Nanobody replacements against an ArsR-type helix-turn-helix protein

The site on this target, an HTH arsR-type domain-containing protein from Pseudomonadota, posed a problem of fit. It was mostly helical and rich in aliphatic side chains, with few polar groups to orient a partner.

Target sequence: MEKMDAIAKLSALAQPTRLDIYLAIARAKKGITSTEVAEQTGTMPTNTSVHLSILRNAGLVSSTKAGRTVTYRADGDALQTLSRFLIDAVG

Starting nanobody sequence: EVQLVESGGGLVQPGRSLTLSCAASGSTGTVVFEGWYRQAPGKQRELVAAILFTGPLYADSVKGRFTISRDNAKNSIYLQMNSLRPEDTALYYCARVDLDGDLHYYWGQGTQVTVSS

In silico complex, binder last:
Amino acid sequence: MEKMDAIAKLSALAQPTRLDIYLAIARAKKGITSTEVAEQTGTMPTNTSVHLSILRNAGLVSSTKAGRTVTYRADGDALQTLSRFLIDAVG
Amino acid sequence: EVQLVESGGGLVQPGRSLTLSCAASGSTGTVVFEGWYRQAPGKQRELVAAILFTGPLYADSVKGRFTISRDNAKNSIYLQMNSLRPEDTALYYCARVDLDGDLHYYWGQGTQVTVSS
Repeated sequence: MEKMDAIAKLSALAQPTRLDIYLAIARAKKGITSTEVAEQTGTMPTNTSVHLSILRNAGLVSSTKAGRTVTYRADGDALQTLSRFLIDAVG
Repeated sequence: EVQLVESGGGLVQPGRSLTLSCAASGSTGTVVFEGWYRQAPGKQRELVAAILFTGPLYADSVKGRFTISRDNAKNSIYLQMNSLRPEDTALYYCARVDLDGDLHYYWGQGTQVTVSS
């Protein structure tokens, strides 16, 4: 993982609500809608949309559209890769 | 600038417990990593435990015996070490990474833990 990519991802995750949203998406193996994420995290729908955009722009989540439904999925093992980057950078 | 100061090391008998503390002074952004490393004589430094966005992470050799925690009010992290073994003998360092536009790395000077009869 390159340093600038790590910084972008860490910046996106360094907000408590946005981290909660990311973790909810990462647990959902089949993907999850913005409505479902908002319900699971207790987040207002307009705030959820903003956080999802930030996470997508950082490359932490991706979305697919089927009709009027947008489904979000986490990028593989992004947190594990990021954790290893930090552990190795310190070590 | 951030300074990290470890304390709580010492000589203990096998099977006993110790608590290490790492107090941070100062702040340069958002804390994105905090952890404990150790280095025994003649060995490479290894991660013992860390606090990450996903919560605590432990080396396999200490899992179930050691617990990392954070006290935000004191700007400190702790390592509770139970059921200590001679192979836990090492110099223990705390480390921290802050994000403020860039990554900033900090290390303490270390505290010695010796587990011996």

Residues are numbered sequentially along each chain, not by an antibody scheme. All structures and effects came from computational prediction, not measurement.

At the start, the binder's CDR1 lay against target Leu10, Ala14 and the helix around Leu86, while CDR2 reached target Leu13, Leu19, Leu79 and Ser83. CDR3 met the target's first helix, Phe85 and Ala89, and framework residues covered the target's C-terminal end. Each trial modified the best design so far, called the baseline, and was compared with it.

Trial 1, D102E/L103E, was annotated as strongly affinity-reducing in the prediction. Binder Asp102 had formed a salt bridge with target Lys3, and binder Leu103 had rested on target Ile7 and Phe85. The variant could not be placed reliably. Burying a carboxylate against those nonpolar residues was a plausible cost, although the replacements were not tested apart.

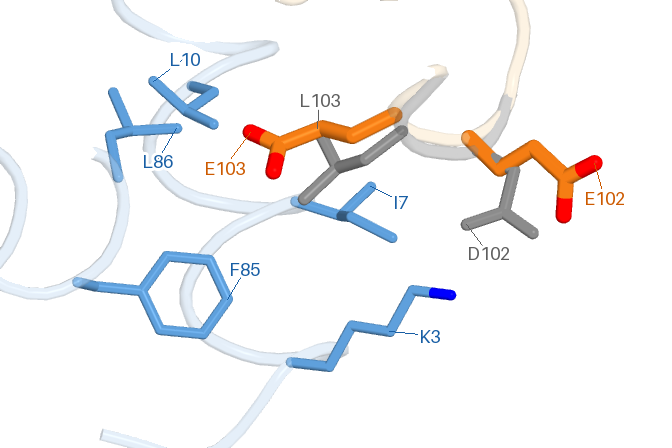
D102E/L103E overlaid on the baseline pose near target Lys3, Ile7 and Phe85, with old side chains gray, new ones orange and target residues blue. Here and below, any dashes link polar atoms that lie close in one sampled model; the description keeps to bonds found in a majority of the models.

The thing to know about trial 2, T30I/F53L, was that it strengthened the predicted interaction. Binder Ile30 kept threonine's contact with target Ala14. Binder Leu53 still met target Leu13 but exchanged the ring's contacts with Leu10 and Leu19 for Ala14, and binder Thr54 gained target Leu23. Aliphatic side chains may have fitted this patch better, though neither replacement could be credited alone. The pair entered the baseline.

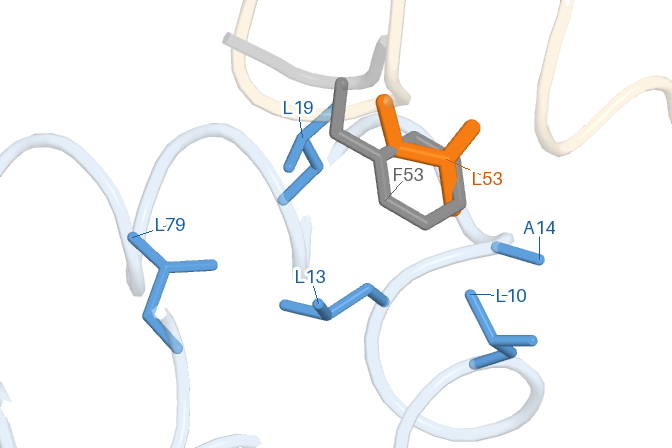
F53L beside target Leu10, Leu13, Ala14 and Leu19.

On the prediction for trial 3, L52M would make binding stronger. Binder residue 52 touched target Ser83 before and after, while binder Leu57 lost target Ile87, so the contacts did not explain the gain. The flexible, unbranched methionine may have settled more easily against the helix. L52M was carried forward.

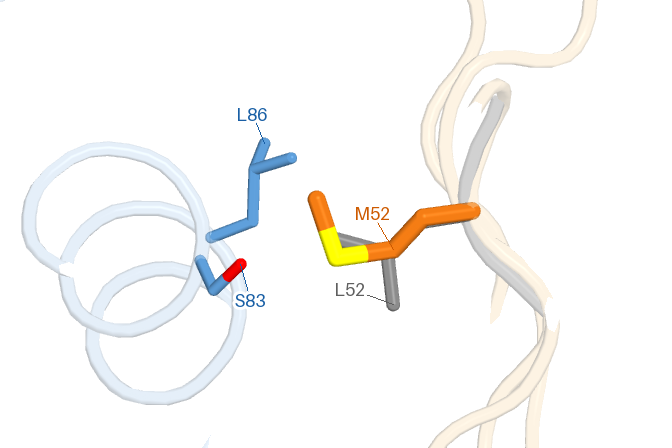
L52M beside target Ser83 and Leu86.

With V97L/D102W in trial 4, the binder's modelled hold loosened greatly. Binder Leu97 pressed against target Leu86 and Val90, which valine had only grazed, and binder Leu57 regained target Ile87. However, binder Trp102 found no stable partner, and target Lys3 lost both its salt bridge and its contact with binder Leu103. Losing the charge pair may have outweighed the added packing.

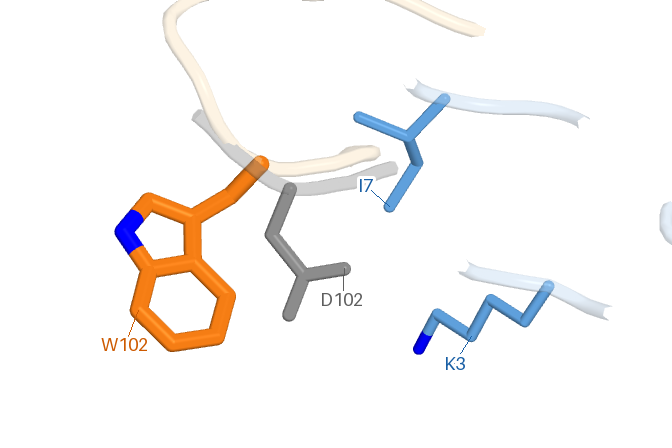
D102W near target Lys3 and Ile7.

The computed annotation for trial 5, L99D/Y105M, was strongly affinity-reducing. Binder Leu99 had covered target Leu10 and Ser11, and binder Tyr105 had lain on target Ala89. No dependable arrangement emerged for the variant. A charge beside target Leu10, the loss of the ring, or both could have been responsible.

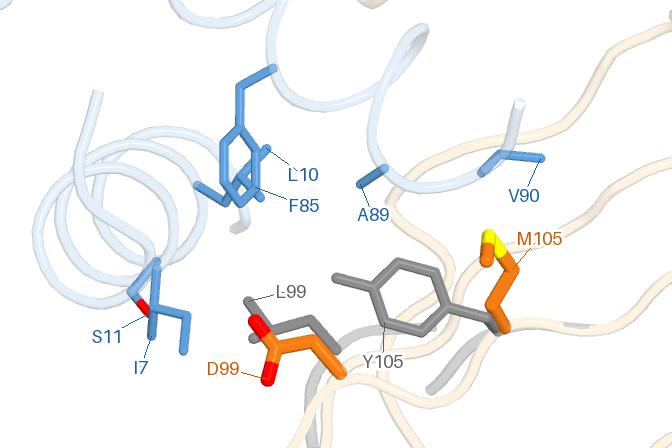
L99D/Y105M overlaid on the baseline pose near target Leu10, Ser11 and Ala89.

The main point about trial 6, M52Q/L53Q, was that it greatly weakened the predicted interaction. Binder Met52 had met target Ser83, and binder Leu53 target Leu13 and Ala14, but the variant's placement was uncertain. Glutamine's amide is costly to remove from water, and this largely nonpolar surface probably offered little in return.

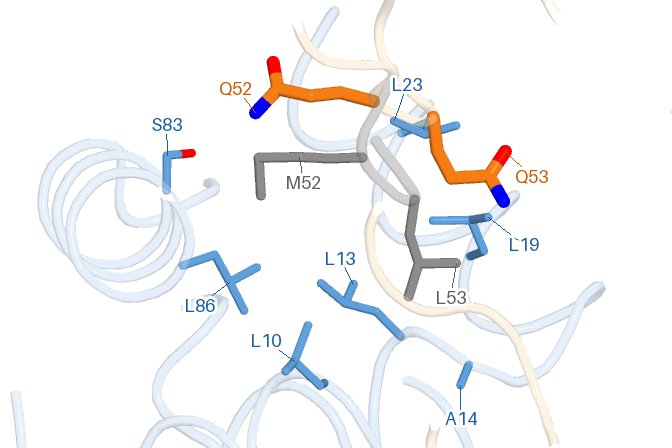
M52Q/L53Q overlaid on the baseline pose near target Leu13, Ala14 and Ser83.

As predicted in trial 7, L103V would make binding much weaker. Binder Leu103 had fitted against target Lys3, Ile7 and Phe85, whereas valine only brushed target Lys3, Ile7 and Leu10. Since both side chains are nonpolar, this single replacement suggested that the position needed leucine's reach as well as its hydrophobicity.

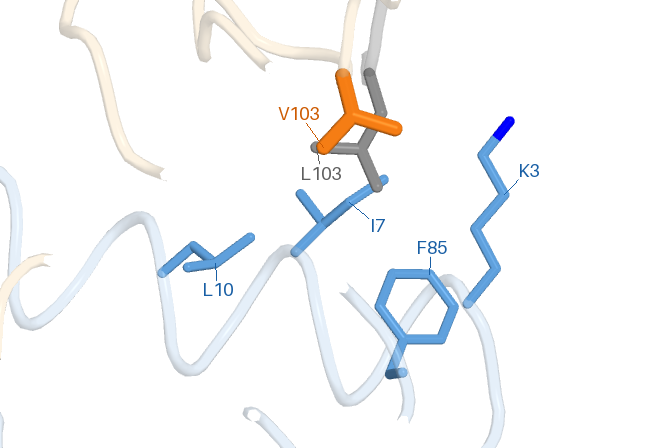
L103V among target Lys3, Ile7, Leu10 and Phe85.

With L53V in trial 8, the predicted hold on the target loosened. Binder Val53 retained target Leu13 but no longer met Ala14. Being shorter and branched nearer the backbone, valine apparently covered less of this patch.

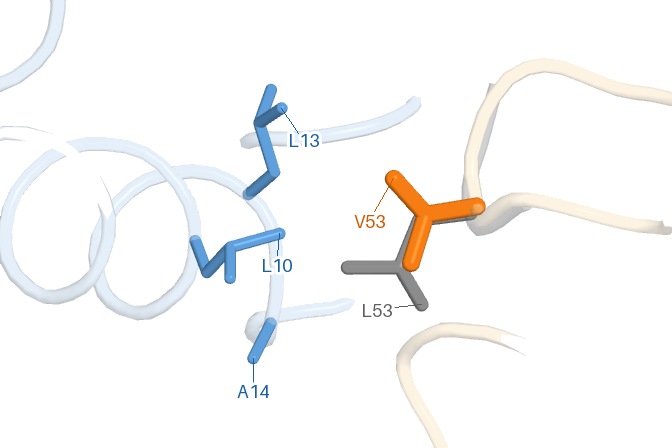
L53V beside target Leu10, Leu13 and Ala14.

Trial 9, F33M/L99F, was classed as affinity-reducing in the model. Binder Met33 kept target Leu86 and Ile87 but lost Val90, while binder Phe99 added target Ile7 and Ala14 to Leu10 and Ser11. Binder Val32 and Met52 gained target Leu86, and binder Leu53 traded target Ala14 for Leu19. Broader contact thus did not ensure a better fit, and the cost could have come from either replacement.

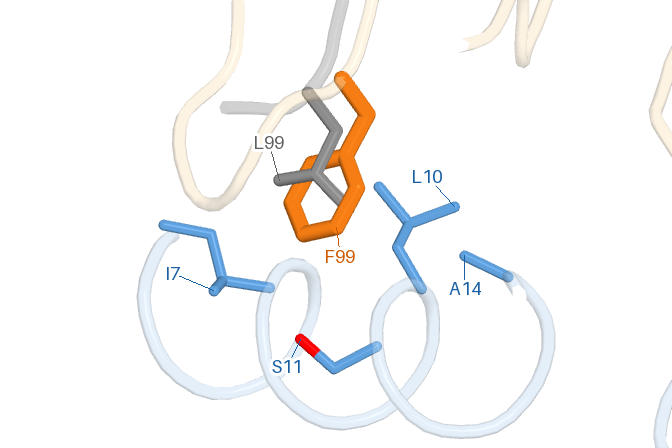
L99F beside target Ile7, Leu10, Ser11 and Ala14.

The thing to know about trial 10, T54V, was that it weakened the computed interaction. Both binder side chains lay against target Tyr22, Leu23 and Leu79, although binder Leu103 lost target Lys3. Valine nearly matches threonine in shape, so the hydroxyl may have mattered, but the local contacts gave no explanation.

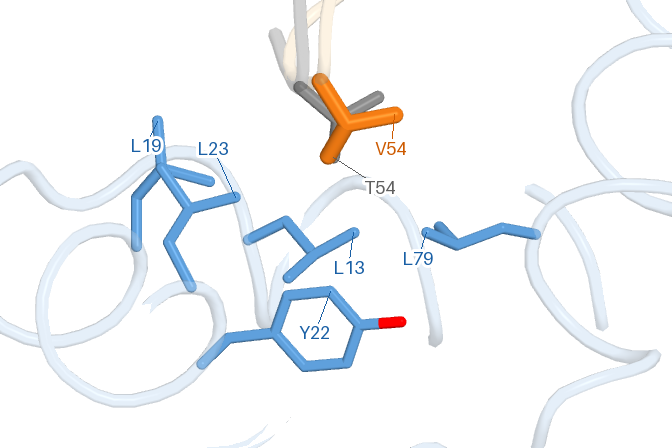
T54V beside target Tyr22, Leu23 and Leu79.

On the prediction for trial 11, D102Y/Y105N would make binding far weaker. Binder Tyr102 gave up the salt bridge to target Lys3 and only skimmed Ile7, and binder Leu103 also lost that lysine. Binder Asn105 hydrogen-bonded to the backbone of target Ala89, where tyrosine had packed. The new bond apparently could not make up for the combined losses.

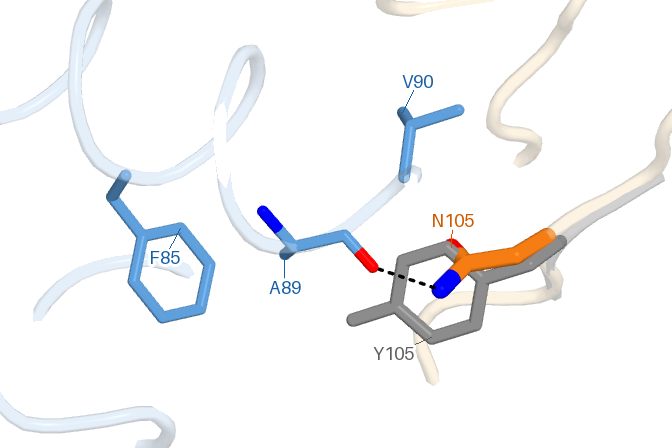
Y105N near target Phe85, Ala89 and Val90.

With M52I/Y105F in trial 12, the modelled hold loosened. Binder Phe105 kept target Ala89 and added Val90, but binder Ile52 scarcely reached target Ser83. Binder Leu53, Thr54 and Leu103 lost target Ala14, Leu23 and Lys3, respectively. Isoleucine's branching near the backbone may have displaced CDR2, though the trial did not isolate it.

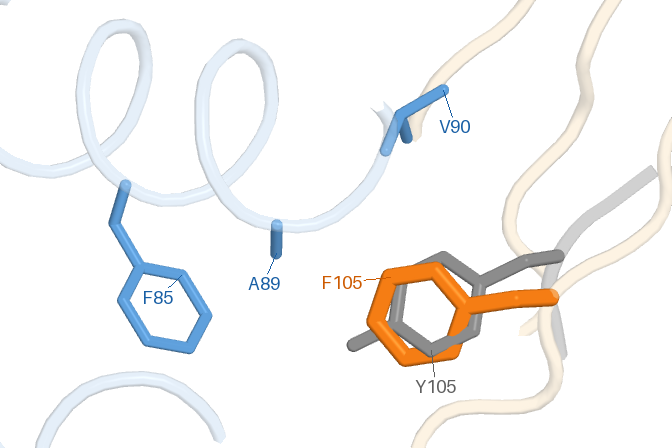
Y105F near target Phe85, Ala89 and Val90.

The predicted annotation for trial 13, Y105A, was strongly affinity-reducing. Binder Ala105 lost the packing against target Ala89 and made only glancing contact with Val90, while binder Leu103 exchanged target Lys3 for Leu10. A methyl group was probably too small to cover the end of this helix.

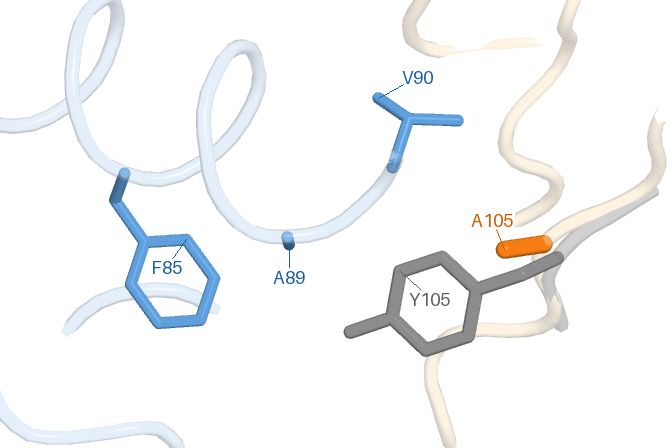
Y105A near target Phe85, Ala89 and Val90.

The main point about trial 14, G55F/Y105F, was that it strengthened the predicted interaction. Binder Gly55 had made no lasting contact, whereas Phe55 reached target Leu19, Leu23 and Leu79. Binder Phe105 again covered target Ala89 and Val90, and binder Met52 gained target Leu79, Leu82 and Leu86. Binder Thr54 lost target Leu23, and binder Leu103 lost target Lys3. Covering the leucine cluster with a ring was a plausible source of the gain, but neither replacement was tried alone. Both joined the baseline.

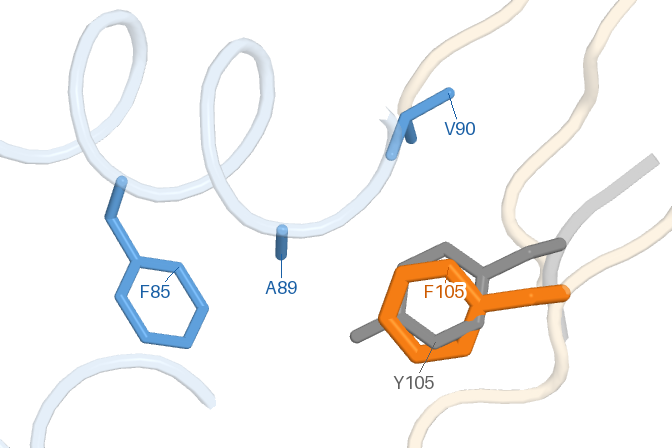
Y105F beside target Phe85, Ala89 and Val90.

As modelled in trial 15, D98Y would make binding about the same. Neither aspartate nor tyrosine at this binder position engaged the target consistently, which probably explained the tolerance. The baseline kept Asp98.

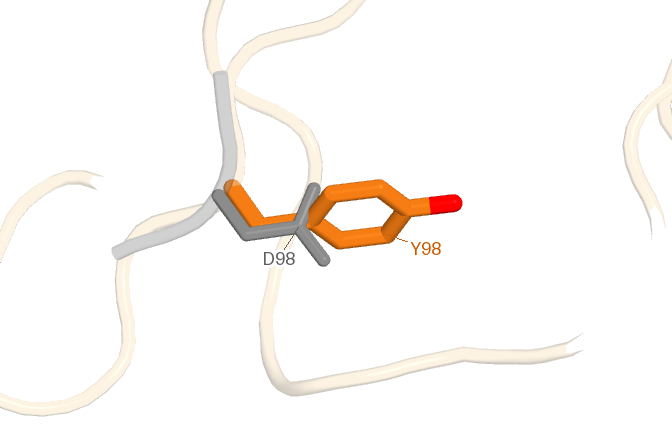
D98Y, with no target residue close enough to be drawn.

With I30W/M52W in trial 16, the computed hold loosened. Binder Trp30 added target Leu13 to Ala14, and binder Trp52 kept methionine's partners while adding target Leu10. Meanwhile, binder Val32 lost target Leu10, and binder Leu53 lost target Leu13 and Ala14. The bulky indoles seemed to have crowded out their neighbors.

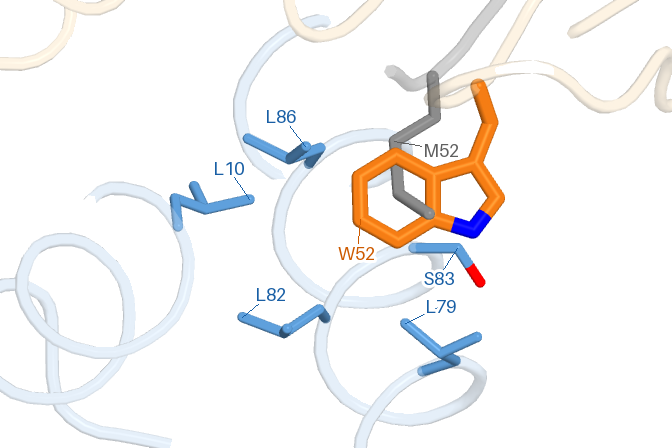
M52W among target Leu10, Leu79, Leu82, Ser83 and Leu86.

Trial 17, F33Y/L103T, was annotated as strongly affinity-reducing in the prediction. Binder Phe33 had rested on target Leu86, Ile87 and Val90, and binder Leu103 on target Ile7 and Phe85. The variant had no trustworthy placement. Each replacement brought a hydroxyl to a nonpolar patch, and threonine shared the short reach of valine in trial 7, so either could have contributed.

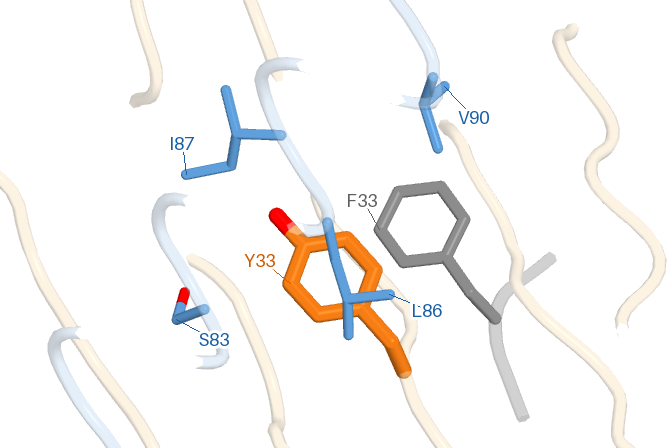
F33Y near target Ser83, Leu86, Ile87 and Val90.

The best design overall came from trial 14 and carried T30I/L52M/F53L/G55F/Y105F. It was predicted to bind far better than the start, with a confidently modelled interface.

Final sequence: EVQLVESGGGLVQPGRSLTLSCAASGSTGIVVFEGWYRQAPGKQRELVAAIMLTFPLYADSVKGRFTISRDNAKNSIYLQMNSLRPEDTALYYCARVDLDGDLHFYWGQGTQVTVSS

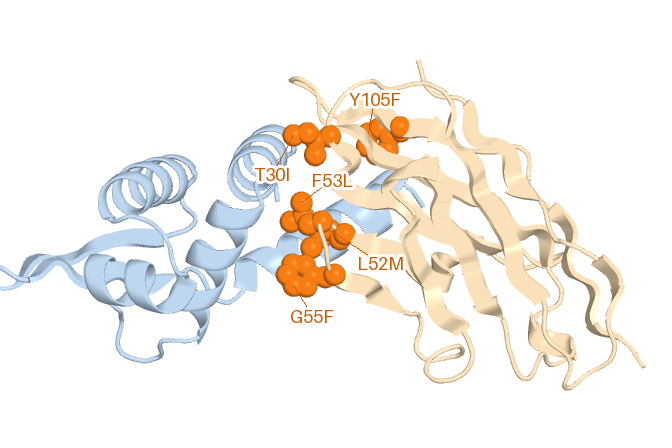
The whole final complex, with the target pale blue, the binder pale orange and side chains that differ from the start as orange spheres.

The predictions favored closely fitted nonpolar side chains across most of this site. In the binder's CDR2, that meant flexible Met52 against the target helix from Leu79 to Leu86, Leu53 against target Leu13 and Ala14, threonine over valine at 54, and Phe55 on the target's leucine cluster. In CDR3, they favored Leu99 on the target's first helix, Asp102 paired with target Lys3, leucine's length at 103 against target Ile7 and Phe85, and an aromatic ring at 105 over target Ala89. Binder Ile30 and Phe33 supplied CDR1 packing, while binder Val32, Tyr37, Leu47, Leu57 and Trp107 made contacts but were never varied.

The predictions disfavored shortening binder residues 53, 103 or 105, each shown by a single replacement. Paired replacements gave less direct warnings against putting charged or polar groups on the nonpolar patches, giving up the salt bridge, and adding bulk where neighboring side chains already covered the target.